Side-chain changes in a nanobody designed against ComFB

The target is the competence protein ComFB from Arcobacteraceae, or possibly one domain of it.

Target sequence: MNVIEQLEKLLKTEVLIQVNEEIKVIEKFLLKQKDSEDLKVELDYMLDVKKYYEQVLLHIDKKILSEEDAVKILQDLEDMRDDEDDI

The site is a helical surface where V41, Y45, V49, Y52, Y53 and M80 lie among charged residues such as D44, D48 and K51. The binder is a 114-residue nanobody, numbered sequentially rather than by an antibody scheme.

Starting binder: DVQLQESGGGLVQAGGSLRLSCAASGSTSSIIVMGWWRQAPGKEREFVARIGALGDIALADSVKGRFTISIDSAENTLALQMNRLKPEDTAVYYCFAGNLRQYWGQGTQVTVSS

The two are predicted to dock like this:
């Protein structure tokens, strides 16, 4: 599997799944703490991360993303994921 | 690995202006979001401003109309222009950069005298 395919698979099957689950958790807490500015800021942050990776998938689909950029993104994701799982 | 270095803090009279800068180095391609938080003595850290990789900007209500956030991609620097400063803006200002991991600067002191 080439780097572009590895990145696409990682984003679809792991990264965006975990980001969406975190968004759901934050939204659930906001139902109980509707005025929490910290939770609203956290939600907006996770939505920006989601939007970024959705754009990466779009660039893969349009064949705009270079292999060089895909290597960098994949490396960064592998370096970061070990610490990012939430409760 | 991302390192953040703030600069531009200092002492200013109420009504004055300051411009904070934050230089990012290291794995800067991994940065999706950059922004500023602040912490006054004895208070919890509070959000000030952020800018996303796609250019979306959010500002805390307390600073809207007075603060402007921008990024210079050629220099990998984040800026916070602070106008019409108030004593309530006195705090340590922290640069923030984020993806799945979050990175913080050491902070720069801003003191607004009446």

All structures and binding outcomes here are computer predictions, not measurements. Each mutant is built on the best design so far, the incumbent, and compared with it. Changes always refer to the binder.

1. S30T/I32L alters CDR1, where S30 touches target D76 and I32 rests against V49, Y52 and Y53. Bearing these changes, the binder is predicted to bind less strongly. T30 adds contact with M80, but L32 loses V49, and binder R101 loses M80. Leucine's different branching may suit this patch less well, though neither change is tested alone.

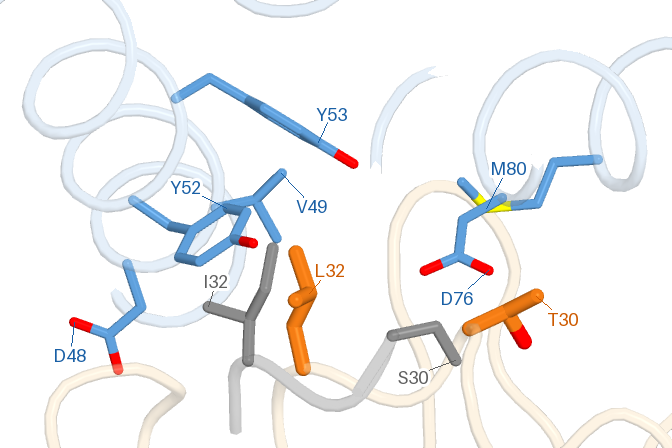
I32L and S30T near target V49, Y52, Y53, D76 and M80, with old side chains gray, new ones orange and target residues blue. Throughout, dashed lines are the polar contacts of just the one model drawn; some don't hold up in repeat predictions, and the text doesn't count them.

2. N99D/L100W alters CDR3. Both old residues touch target M80, and N99 hydrogen-bonds to Y53 and, through its backbone, to Y45. Our calculations indicate that the pair favors complex formation. The binder shifts, and D99 keeps only the backbone bond. W100 reaches V15, Q18, V19, V49, Y53 and M80 and takes over hydrogen bonding to Y53. Its large ring plausibly fills a mostly nonpolar hollow, although D99 may also contribute. This mutant becomes the incumbent.

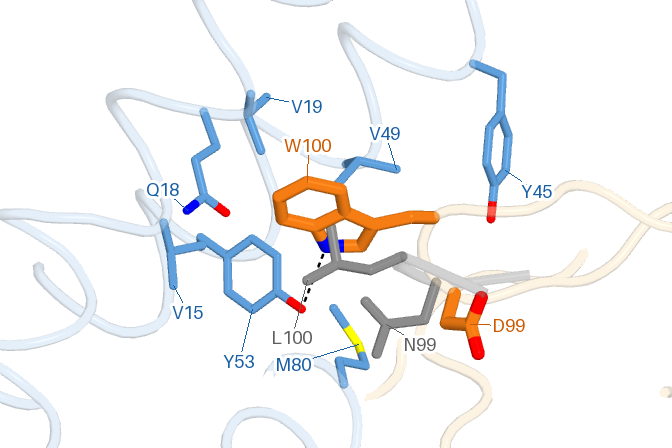
L100W and N99D with target V15, Q18, V19, Y45, V49, Y53 and M80.

3. G98E replaces a CDR3 glycine whose backbone hydrogen-bonds to target Y45. The predicted result is a large regression from the incumbent, and the model cannot place the binder reliably. There may be no room for a side chain here, or the loop may need glycine's backbone freedom.

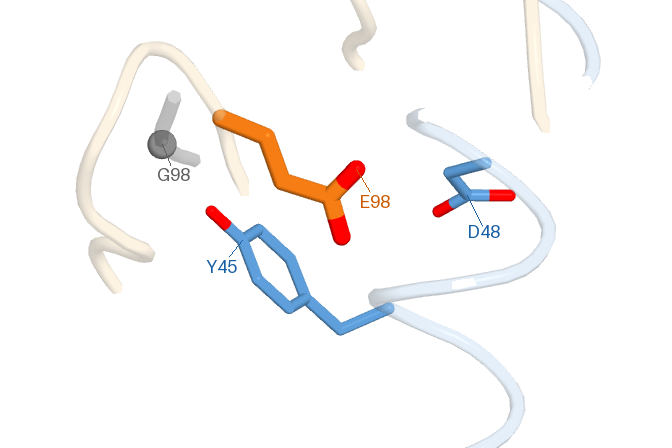
G98E beside target Y45 and D48.

4. I32Y/G98Y puts tyrosines at CDR1's contact with target V49, Y52 and Y53 and at the glycine bonded to Y45. This mutant's computed binding is far weaker than the incumbent's. No dependable complex emerges. Crowding at either position could be responsible.

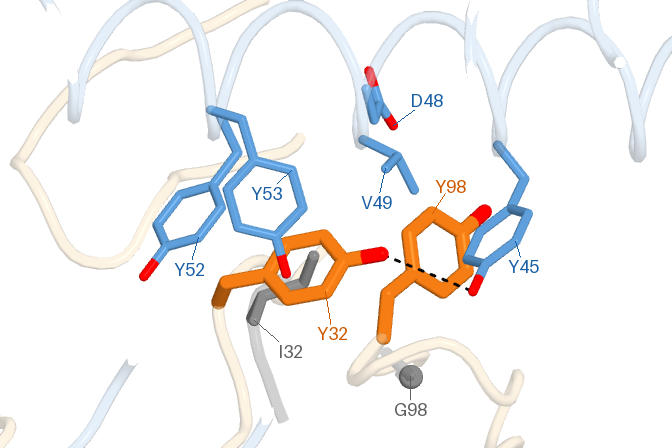
I32Y and G98Y with target Y45, D48, V49, Y52 and Y53.

5. S30N/A53P/D99G touches all three loops. S30 meets target D76, A53 in CDR2 grazes Y52, and the D99 backbone bonds to Y45. Predicted binding is severely impaired, with no well-defined arrangement of the two proteins. Proline restricts a backbone and glycine loosens it, so altered loop shapes are a possible cause.

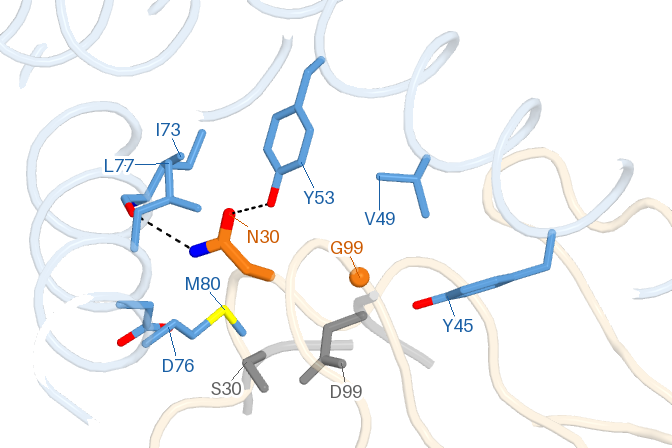
S30N and D99G near target Y45, Y53, D76 and M80.

6. The binder is changed by V33I/A53G/Q102P. V33 in CDR1 and Q102 in CDR3 both lie against target Y45, while A53 only brushes Y52. What follows is a predicted enhancement of binding. I33 extends to D48 and V49, G53 and P102 keep their predecessors' contacts, and binder W100 gains M46. Fuller packing or a stiffer CDR3 could explain the gain. All three changes enter the incumbent.

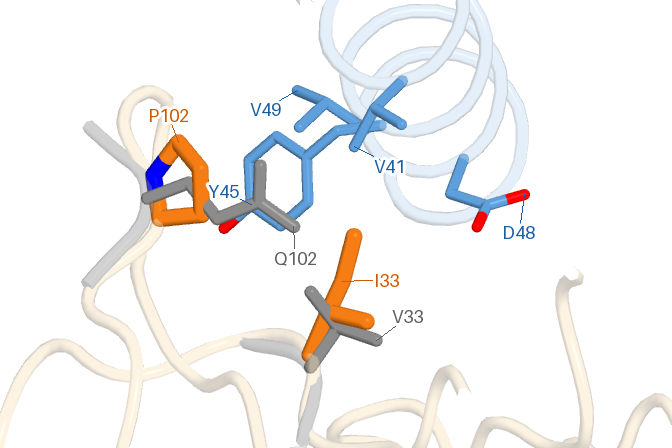
V33I and Q102P with target V41, Y45, D48 and V49.

7. I33Y/R50K/G98Q replaces the isoleucine against target Y45, D48 and V49, the CDR2 arginine salt-bridged to D48, and the glycine bonded to Y45. So changed, the binder is expected to bind far less strongly, and its position becomes uncertain. Lysine preserves the charge, so the added bulk at 33 and 98 is the likelier culprit.

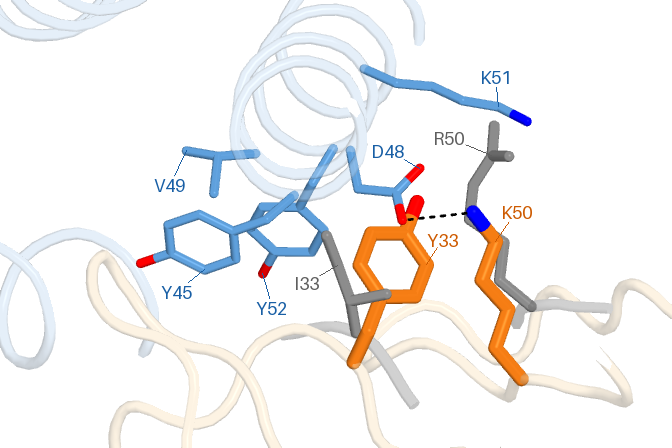
I33Y and R50K among target Y45, D48, V49, K51 and Y52.

8. S29D/L54G changes a CDR1 serine whose backbone bonds to target K72 and a CDR2 leucine lying across Y52, Q55, V56 and H59. The calculations indicate that this strongly disfavors complex formation, yielding no trustworthy structure. Glycine gives up leucine's packing surface, and aspartate might be repelled by target D76.

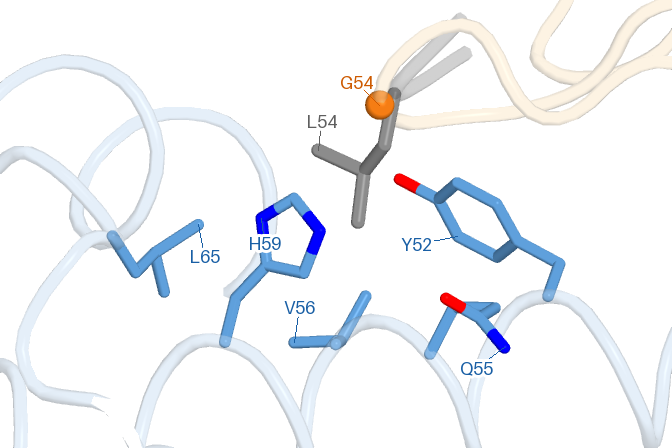
L54G laid onto the earlier design's pose, near target Y52, Q55, V56 and H59.

9. I33V/D99N/P102Q restores three starting residues. All three outgoing residues contact target Y45, and I33 also meets D48 and V49. The prediction is a regression from the incumbent. V33 retains only Y45. N99 regains M80 and its hydrogen bond to Y53, while binder W100 loses its own bond to Y53 and its contacts with V15 and V49. Asparagine may compete with tryptophan for Y53, unseating the ring.

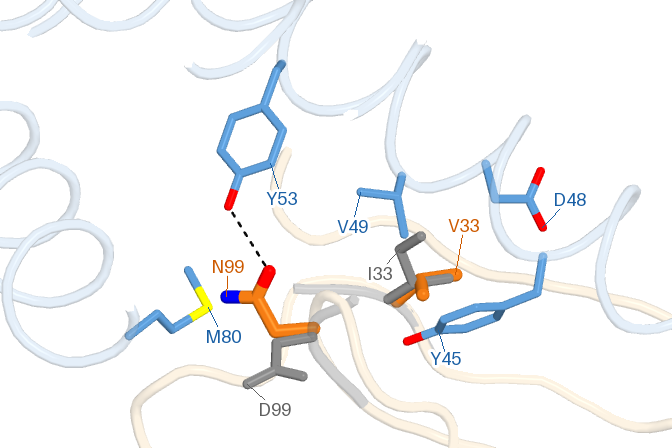
D99N and I33V with target Y45, D48, V49, Y53 and M80.

10. I32W/R50Q changes the isoleucine against target V49, Y52 and Y53 and the arginine paired with D48. Modelled binding is much weaker than the incumbent's, and no convincing complex forms. Tryptophan may be too large here, and neutral glutamine cannot make a salt bridge.

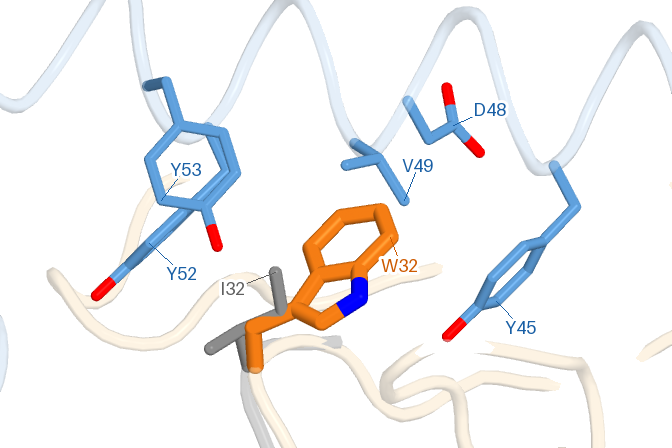
I32W laid onto the earlier design's pose, beside target V49, Y52 and Y53.

11. I32M/I33V/P102V exchanges nonpolar residues that together cover target Y45, D48, V49, Y52 and Y53. Binding is predicted to be greatly impaired, with the binder's placement unresolved. Since all three replacements are also nonpolar, shape or loop rigidity probably matters as well as hydrophobicity.

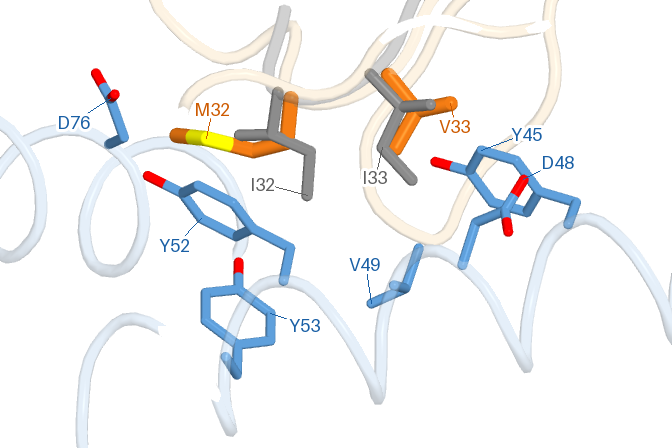
I32M and I33V near target Y45, D48, V49, Y52 and Y53.

12. The binder is changed by P102Q alone, at a contact with target Y45. A large computed impairment follows, without a reliable bound structure. The contacts do not explain this, since Q102 touches Y45 in the starting design and in mutants 2 and 9. Proline may steady CDR3 in a way this particular sequence needs.

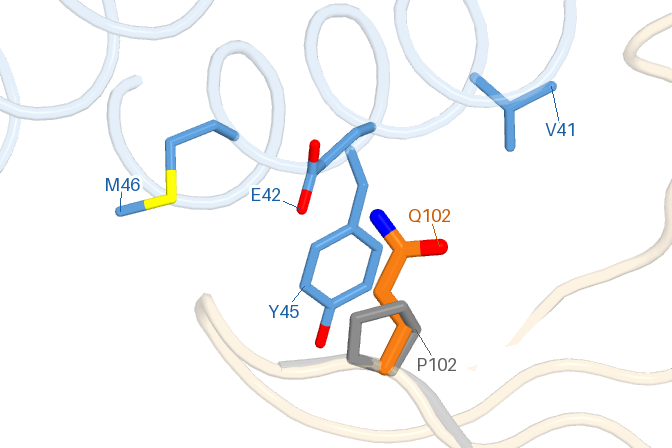
P102Q laid onto the earlier design's pose, near target V41, E42, Y45 and M46.

13. G53D/D99L/W100V replaces the glycine skimming target Y52, the aspartate whose backbone bonds to Y45, and the tryptophan reaching from V15 and V19 to Y53 and M80. With these changes, the binder is predicted to bind far less strongly and finds no settled position. Valine can neither span that hollow nor bond to Y53 with its side chain, though the other changes may share the blame.

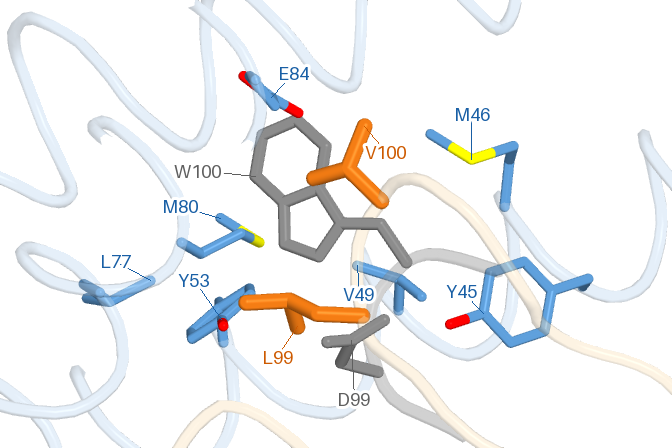
W100V and D99L with target Y45, M46, V49, Y53 and M80.

14. I33V shortens the side chain touching target Y45, D48 and V49. Our calculations find it about neutral toward complex formation. V33 keeps Y45 and D48 but loses V49. The extra methyl group therefore seems to matter little, suggesting that the outcomes of mutants 6, 9 and 11 owe more to their other changes. The incumbent keeps I33.

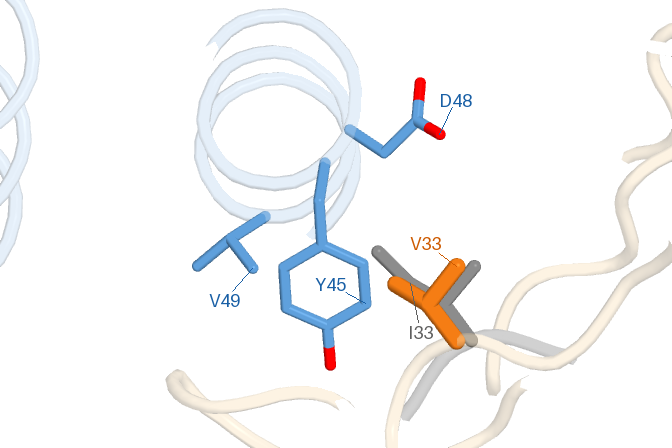
I33V beside target Y45, D48 and V49.

15. In S30V/I32L/F96I, the outgoing S30 lightly touches target K72 and D76, I32 meets V49, Y52 and Y53, and F96 in CDR3 rests on Y45. The mutant is a predicted step back from the incumbent. V30 contacts D76 and M80, I96 keeps Y45, and binder W100 gains E22. However, L32 loses V49, and binder S29 loses its bond to K72. As in mutant 1, a branched residue at 30 together with leucine at 32 appears to fit less well.

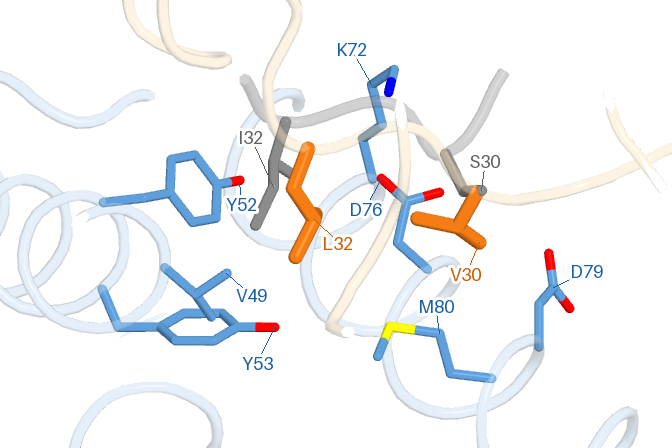
I32L and S30V with target V49, Y52, Y53, K72, D76 and M80.

16. G52L adds a side chain at a CDR2 position with no consistent target contact. This mutant's predicted binding is stronger than the incumbent's. L52 settles against target D48, K51 and Y52, and binder D56 gains a hydrogen bond to Q55. Leucine probably fills a gap lined by the tyrosine ring and the carbon stems of the charged residues. The change is carried forward.

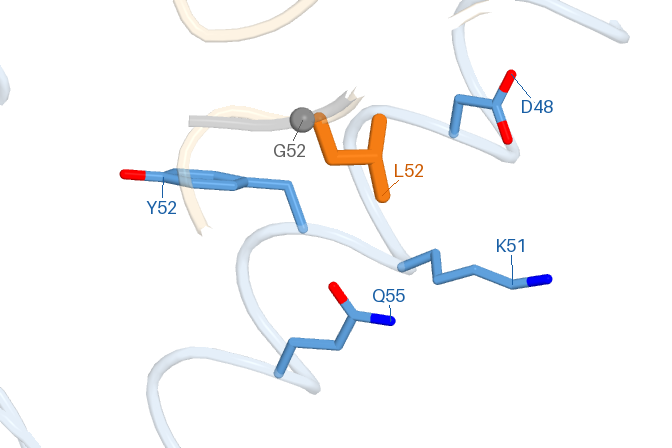
G52L with target D48, K51, Y52 and Q55.

17. R50N/W100L replaces the arginine salt-bridged to target D48 and the tryptophan in the hollow beside Y53. Predicted binding is heavily impaired. N50 offers D48 a hydrogen bond in place of the salt bridge, and L100 touches only M80. Binder L52 also loses D48, and R101 loses a salt bridge to E22. New contacts, including binder D56 with K51, apparently cannot offset these losses.

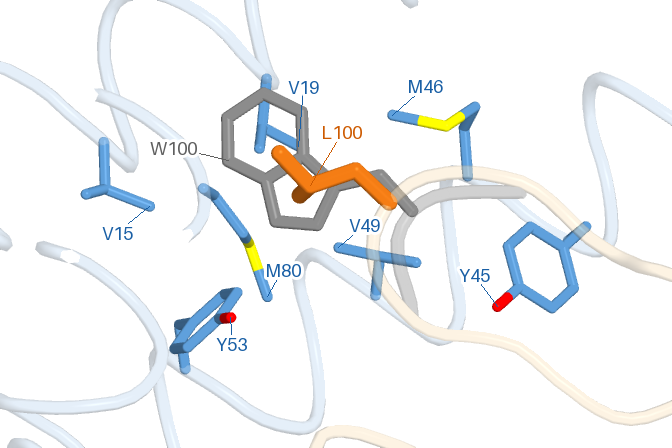
W100L with target V15, V19, M46, V49, Y53 and M80.

The best design is mutant 16, which carries V33I/G52L/A53G/N99D/L100W/Q102P and is predicted to bind far better than the start, in a confidently modelled complex.

Final binder: DVQLQESGGGLVQAGGSLRLSCAASGSTSSIIIMGWWRQAPGKEREFVARILGLGDIALADSVKGRFTISIDSAENTLALQMNRLKPEDTAVYYCFAGDWRPYWGQGTQVTVSS

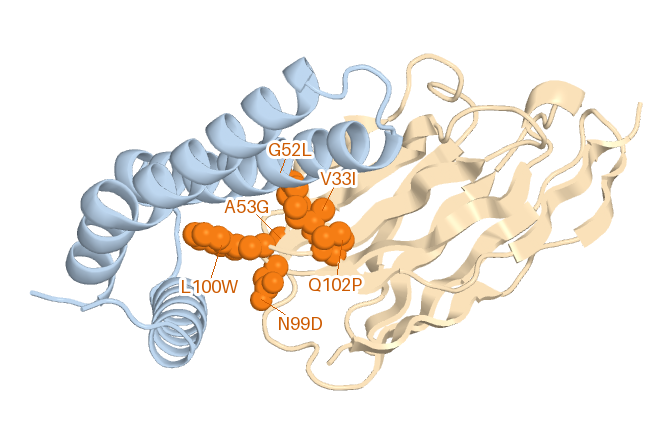
The final complex, with the target pale blue, the binder pale orange and side chains that differ from the start as orange spheres.

Against this target, the predictions favor a binder that surrounds Y45 and fills the neighboring nonpolar surfaces. In CDR3, they favor tryptophan at 100, reaching toward target V15, V19 and M80 and bonding to Y53, with aspartate beside it at 99. Binder F96, G98, D99 and P102 all meet target Y45, and single changes support keeping the glycine and the proline. In CDR2, they favor leucine at 52 against target D48, K51 and Y52, leucine at 54 toward V56 and H59, and arginine at 50 opposite D48. In CDR1, isoleucine suits 32, and either isoleucine or valine suits 33.

The predictions disfavor side chains at 98, aromatic rings at 32 or 33, smaller residues at 54 or 100, and loss of the charge at 50. Most of these warnings come from mutants with several changes, so they are less certain than the single-change results for G52L, G98E, P102Q and I33V.